# A nanobody against a DUF1876 domain-containing protein

A lone tryptophan near the C-terminus marks this site on the target, a DUF1876 domain-containing protein. It lies in a short helical segment, and the rest of the site is mostly strands bearing histidines, a phenylalanine and small side chains. All structures and binding outcomes here are predictions, with no affinity measurements behind them.

Target sequence: MSHTVEWKARLHIFEDDEGTTKAHLVLDTGTTALTGHGAAHCHPADANVPEIGDELAAGRAMNDLARKLLQAAERDIEGTGAPRPGTHQAAGWLL

Starting nanobody: QVQLVETGGGSVQAGDSLTLSCAASERSLGIYAMGWYRQVPGKEREPVAALHWEVGIPNYADSVEGRFTISRDNAKNTMYLRMSSLKPEDTAVYYCAALIELPFGRLQTYWGQGTQVTVSS

Computed backbone of the complex, before any changes:
Amino acid sequence: MSHTVEWKARLHIFEDDEGTTKAHLVLDTGTTALTGHGAAHCHPADANVPEIGDELAAGRAMNDLARKLLQAAERDIEGTGAPRPGTHQAAGWLL
Amino acid sequence: QVQLVETGGGSVQAGDSLTLSCAASERSLGIYAMGWYRQVPGKEREPVAALHWEVGIPNYADSVEGRFTISRDNAKNTMYLRMSSLKPEDTAVYYCAALIELPFGRLQTYWGQGTQVTVSS
């Protein structure tokens, strides 16, 4: 049996007042949402490559989300059985 | 649990301005985003505006962009919606919403009780 689903992810990358690049990633499966976070303190020797901090923060946010998603799958495999009550995110935040 | 308290609703004339406020209780959970939704009887709630809490970037529904401004006061843990150039079509119950990060990266939406905004011709 095959089935197809589409999940949506949104990534915000921004720099805080301290010069830290932060990344916030949200995965929306239609029934739940998970976040991943990443950061990079980047003062590259080559000051003309600001996207290095972006790439590091984004990559770290993606790794964090992947770990949390695998943890969620592990809980489901171990068979708590019952659906989690009241956790469905309403359709579409404007983010 | 997060508790949200809306204030500032009321009846005004078309073209007037009105500011809504939403104060969030402080619990051990982090606010990811806050926003406003509205509902006209017989229709689903629709998003109006949202603010990513840490980044501070606002986003607006097309129908209100340029007229409404969402903002926050971190010291008071309060979000505001300044509604200008109000139209009768803006008449609705306005709900404050908070998107809260729970353990293990899960996000959960919490809702206020709603405040009525009525705009007369």

Numbering runs sequentially along each chain, not by an antibody scheme. Every swap was made in the nanobody, and each step was compared with the reference, the best design up to that point.

## CDR3 and the strand around target T35

Step 1, N59->S + G105->N, sent computed binding sharply down. G105 in CDR3 had hydrogen-bonded backbone to backbone with target T35, while N59 in CDR2 had no stable contact. The variant could not be placed reliably. A side chain at 105 may crowd the strand pairing, though the swaps were not separated.

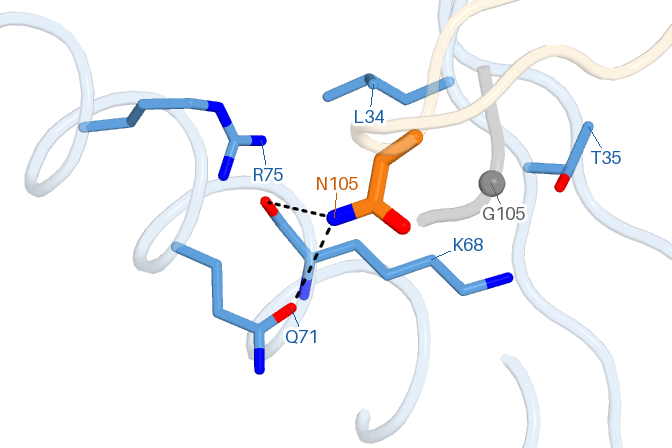
G105->N near target L34, T35 and K68, with the old side chain gray, the new one orange and target residues blue. Each close-up shows one of several predicted models, with close polar atoms joined by dashes; the description keeps to bonds found in a majority of the models.

Step 2, E101->I, was predicted to be strongly deleterious. This CDR3 glutamate had rested against target T35 and H37 and hydrogen-bonded to them. Isoleucine cannot make those bonds, which probably explains why no convincing complex emerged.

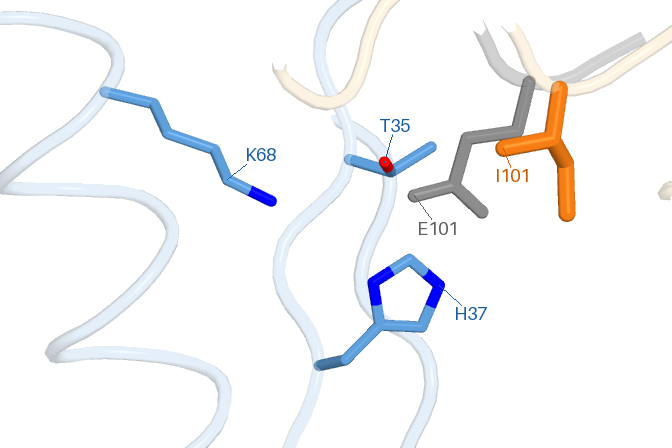
E101->I beside target T35, H37 and K68.

Step 3, H52->Y + A97->P + F104->P + R106->N, came out far behind in the prediction. R106 had hydrogen-bonded to target T32, H52 and F104 had only grazed the target, and A97 had no lasting contact. The binding mode became uncertain, perhaps because the new prolines distorted CDR3.

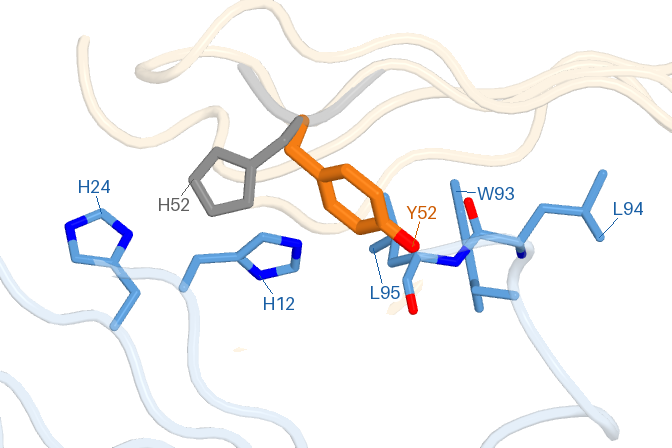
H52->Y, overlaid on the earlier design's pose, with target H12, H24, W93, L94 and L95.

## CDR2 and the surface around target F14

Step 4, V55->P, was expected to enhance affinity and became the reference. Like valine, the CDR2 proline lay against target F14. Nanobody H52 gained packing on target H12, although Y32 lost target T35 and E54 lost its hydrogen bond to target H24. Proline may stiffen the loop in a shape that suits this surface.

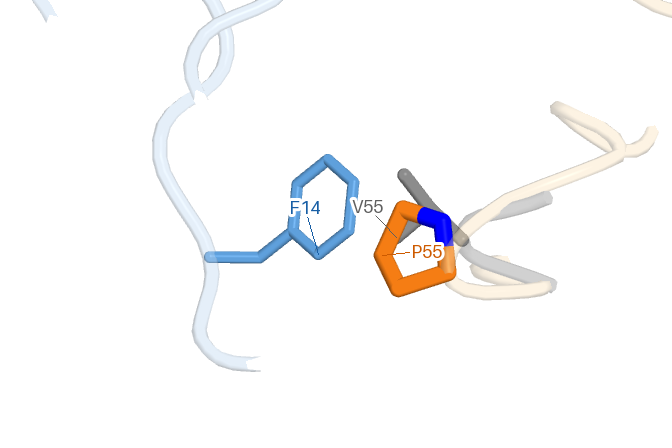
V55->P beside target F14.

In step 5, E54->L + F104->E, computed binding went down. Leucine kept target F14 and added H24, but gave up the salt bridge to target K22. At 104, packing against target R75 gave way to marginal contacts. The salt bridge may have been worth more than the added nonpolar contact.

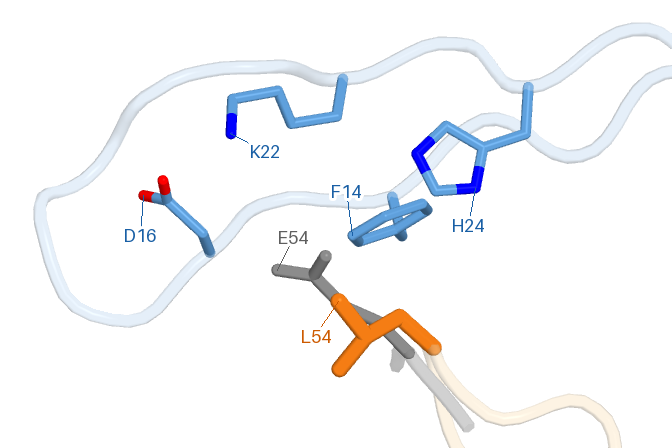
E54->L among target F14, D16, K22 and H24.

Step 6, A50->M + E54->V, was expected to hurt. Methionine extended the contact at 50 from target W93 to L94, and nanobody Y32 reached target L95. Valine stayed on target F14 without the bridge to K22. As in step 5, removing the acid also ended its closeness to target D16, a like charge, with no net predicted benefit.

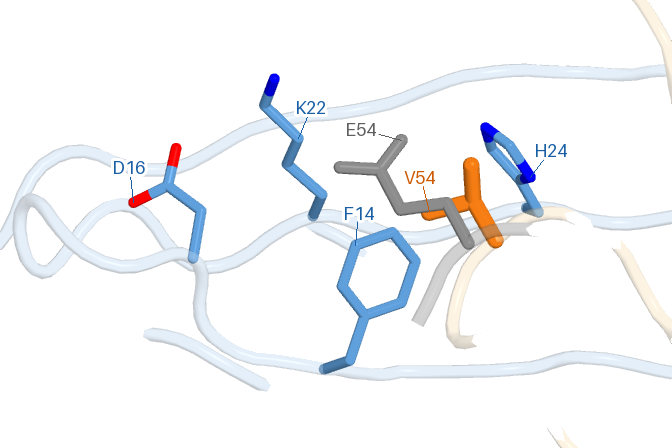
E54->V among target F14, D16, K22 and H24.

## The target's C-terminal segment and the rim near R75

Step 7, Y32->K + N59->K + L99->Y + F104->I, was expected to reduce affinity greatly. In the reference, Y32 in CDR1 had touched target V26, N59 target W93, L99 target L94 and L95, and F104 target R75. No dependable model resulted. Lysines on largely nonpolar patches are a plausible cause, but no swap can be singled out.

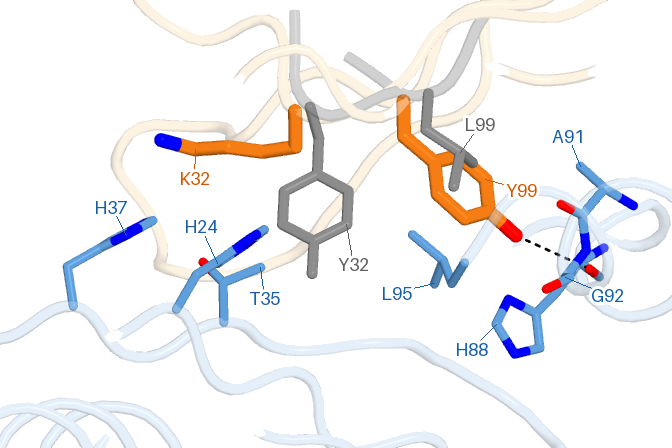
L99->Y and Y32->K with target H24, T35, H37, A91 and L95.

Step 8, I57->V + F104->S, came out ahead in the prediction, and both swaps entered the reference. Position 57 had no regular contact before or after. Serine only brushed target L34, K68 and R75, where phenylalanine had leaned on R75. The ring was evidently dispensable, but the contacts do not explain the gain.

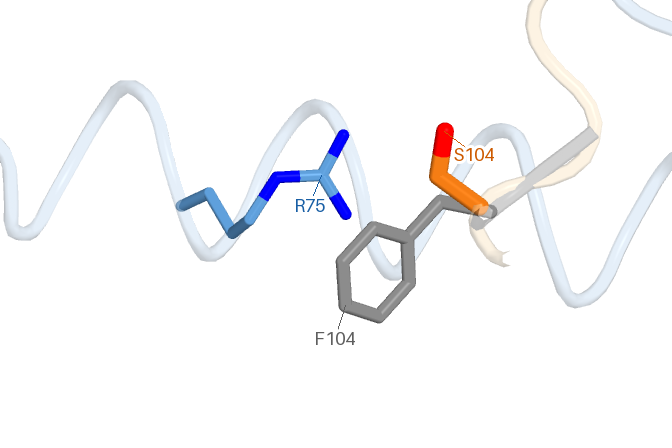
F104->S near target R75.

Step 9, P55->I + S104->Y, was predicted to be deleterious. Isoleucine reached target H12 as well as F14, while tyrosine remained as peripheral as serine. Nanobody E54 regained its hydrogen bond to target H24, but H52 lost its bonds to the backbone of target L94 and L95. Removing the proline may have shifted CDR2.

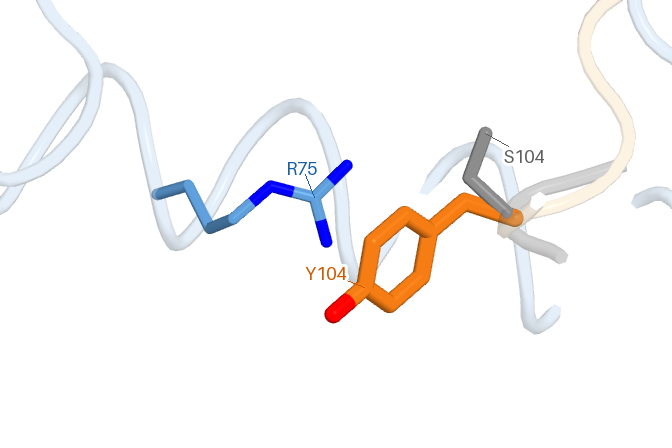
S104->Y near target R75.

## The backbone pairing with target A33 and T35

With step 10, Y32->F + G105->P, computed binding fell steeply. Phenylalanine kept tyrosine's contact with target V26. Proline, which has no backbone NH, lost the bonding to target T35 and lay against K68 instead. Nanobody E101 also came away from target T35, and E54 from F14. The broken pairing was the likelier cause.

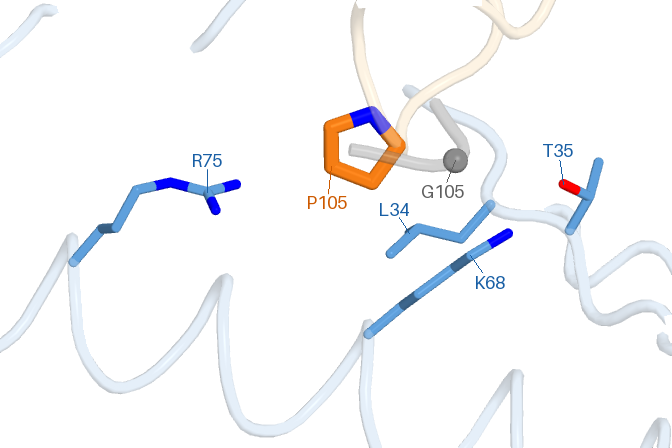
G105->P with target L34, T35, K68 and R75.

Step 11, G105->L, finished far behind in the prediction. Leucine also traded the bonds to target T35 for contact with K68. The effects spread: nanobody Y32 and H52 found new packing, but H52 lost the backbone of target L94 and L95, and E54 left target F14. Since leucine has a backbone NH, this lone swap suggests that the pairing also needs glycine's small size or flexibility.

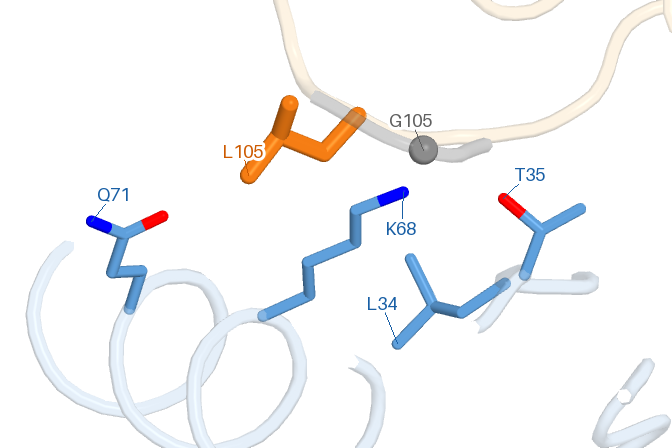
G105->L with target L34, T35, K68 and Q71.

Step 12, P55->Y + L107->I, was expected to reduce affinity. Isoleucine kept the backbone bond to target A33 and the packing on A33 and T35, but missed V26. Tyrosine stayed on target F14 while its neighbors rearranged: H52 exchanged its bonds to target L94 and L95 for contact with F14, and E54 left F14 to bond with target H24. Either swap could have contributed.

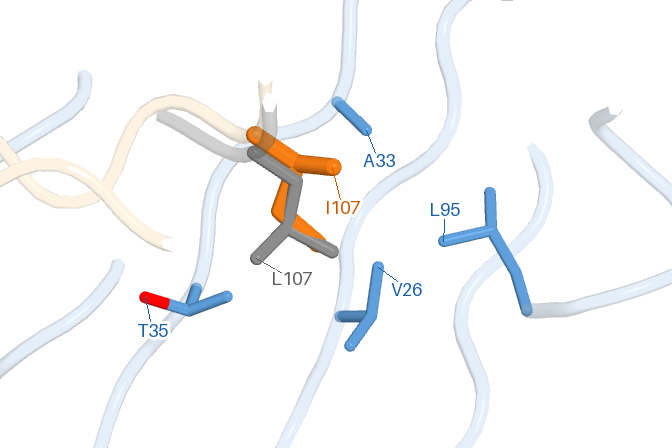
L107->I with target V26, A33, T35 and L95.

## CDR1, its flanking loops and the strand face

Step 13, Y32->H + G35->R + E101->Y + L107->G, was predicted to be highly deleterious. It removed the nanobody's E101 carboxylate and L107 side chain, altered the ring on target V26, and put arginine where glycine had skimmed target L94. No reliable complex was found, plausibly because several strand contacts were disturbed at once.

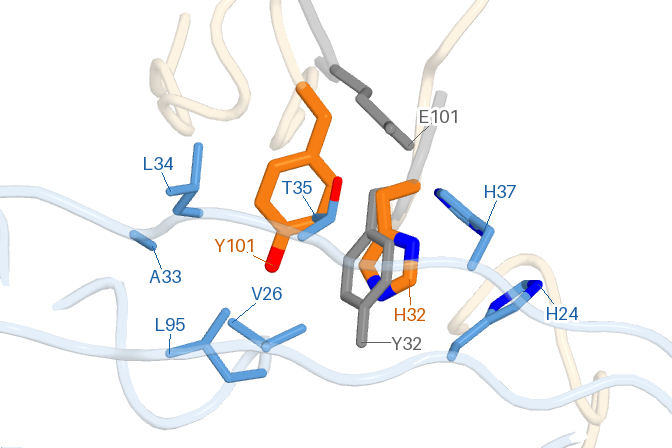
E101->Y and Y32->H, overlaid on the earlier design's pose, with target H24, V26, T35 and H37.

In step 14, L29->V + Y32->F + A50->G + R106->L, computed binding went up, and all four swaps passed into the reference. Phenylalanine covered target H24, V26 and T35, where tyrosine had held only V26. Glycine loosened the contact with target W93, position 106 stayed marginal near target T32, A33 and L34, and 29 still had no steady partner. The wider ring contact may have helped, though it was not isolated.

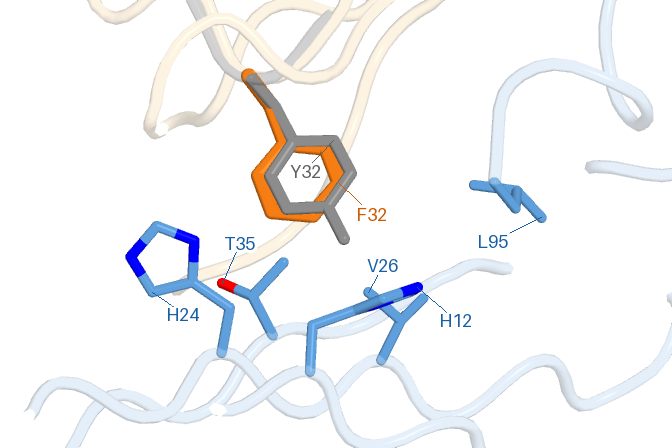
Y32->F with target H12, H24, V26, T35 and L95.

Step 15, F32->M + S104->T, was expected to hurt badly. Methionine kept target H24 but exchanged V26 and T35 for H37. Threonine stayed at the periphery, and nanobody E101 gained a salt bridge to target K68. A flexible chain probably covers this strand face less well than a flat ring.

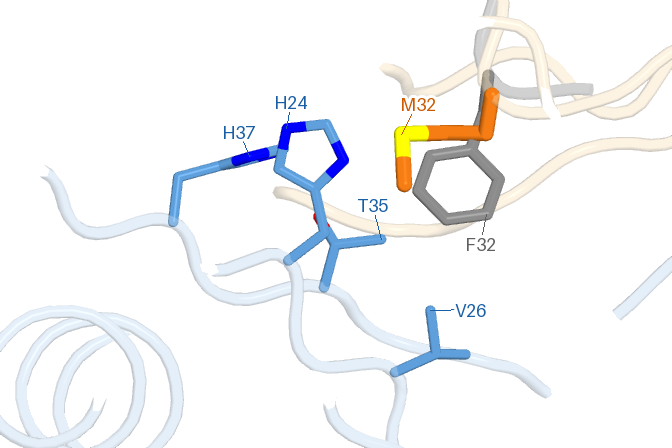
F32->M with target H24, V26, T35 and H37.

Step 16, F32->N + E54->H + L99->F + T109->H, left the variant far behind in the prediction. Asparagine hardly reached the target, and histidine at 54 added target H24 but lost the bridge to K22. F99 added target A91, H109 remained marginal, and H52 and P55 picked up target R10 and H12, respectively. The losses at 32 and 54 likely outweighed these additions.

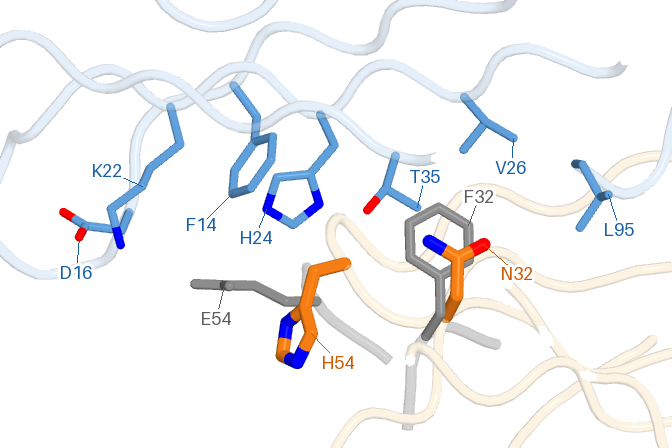
E54->H and F32->N with target F14, K22, H24, V26 and T35.

After step 17, P55->E + L106->I, computed binding went down. Glutamate kept target F14 and hydrogen-bonded to H24, but neighboring E54 moved away from target F14 and D16. Position 106 made only slight contact either way. A change in CDR2 shape is again a possible explanation.

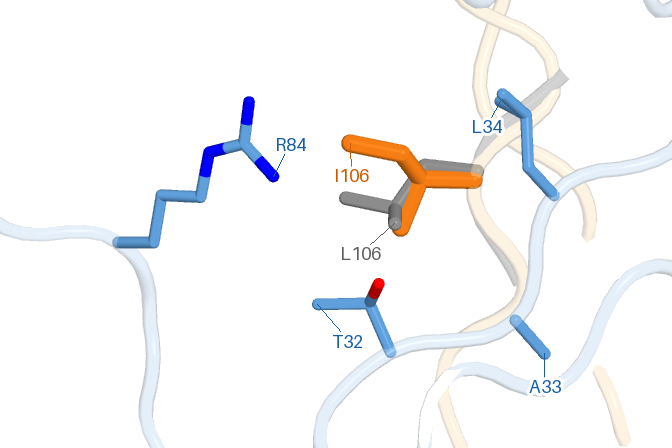
L106->I near target T32, A33, L34 and R84.

Step 18, F32->Y + E101->Q + G105->S + L106->P, was expected to reduce affinity severely. It restored the hydroxyl at 32 and altered both E101 and G105, which had hydrogen-bonded to target T35, while placing proline next to the paired backbone. The complex could not be modelled with confidence, so even these conservative-looking swaps cannot be judged separately.

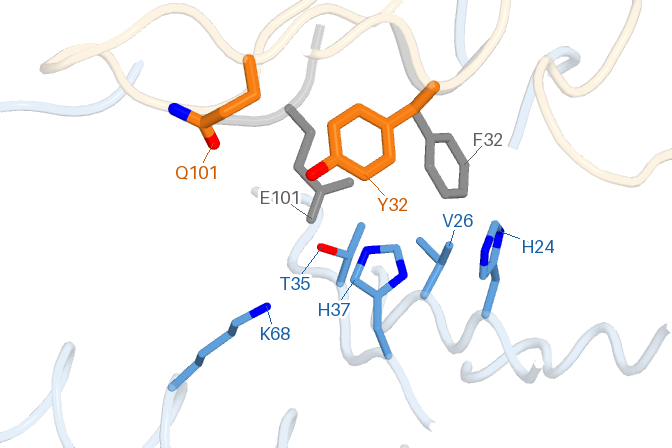
F32->Y and E101->Q, overlaid on the earlier design's pose, with target H24, V26, T35, H37 and K68.

Step 19, P55->Y, was predicted to be strongly deleterious. Tyrosine still touched target F14, but nanobody E54 withdrew from target F14 and D16. Valine, isoleucine, glutamate and tyrosine had all reached F14, so proline's advantage probably lay in loop shape rather than in that contact.

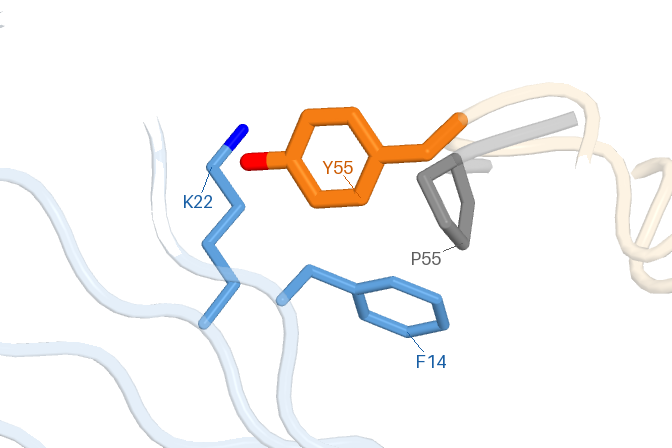
P55->Y beside target F14 and K22.

## What the site favors

The best design was the reference from step 14, carrying L29->V + Y32->F + A50->G + V55->P + I57->V + F104->S + R106->L. It came out far ahead of the start in the prediction, with a confidently modelled interface.

Final nanobody: QVQLVETGGGSVQAGDSLTLSCAASERSVGIFAMGWYRQVPGKEREPVAGLHWEPGVPNYADSVEGRFTISRDNAKNTMYLRMSSLKPEDTAVYYCAALIELPSGLLQTYWGQGTQVTVSS

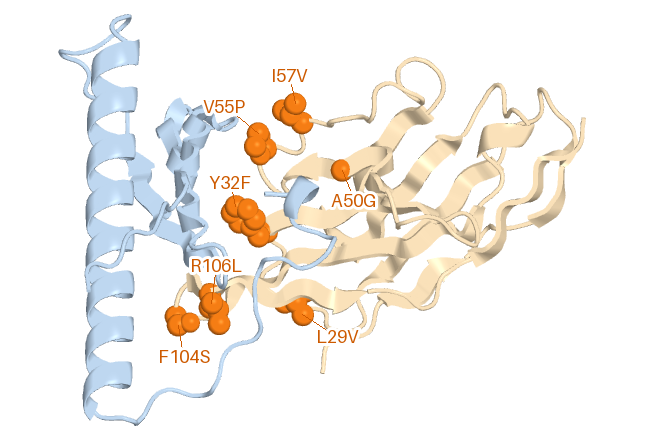
The whole final complex, with the target pale blue, the nanobody pale orange and side chains that differ from the start as orange spheres.

The predictions favor a CDR3 that pairs with the target strand: glycine at 105 against target T35, leucine at 107 against target A33, and glutamate at 101 bonding to target T35 and H37. In CDR2 they favor proline at 55 on target F14, an acid at 54 for target K22, and H52 bonding to the backbone of target L94 and L95. Phenylalanine at 32 suits target H24, V26 and T35, and serine suffices at 104. The evidence is most direct for 55, 101 and 105, which were swapped alone.

Around the target's tryptophan, nanobody P47 and N59 contacted W93, while Y37, L99 and W111 covered target A90, A91, L94 and L95 between them. These contacts were little tested.

The predictions argue against any side chain at 105, a nonpolar residue at 101, and giving up the acid at 54, the proline at 55 or the ring at 32. Extra contacts elsewhere did not make up for such changes.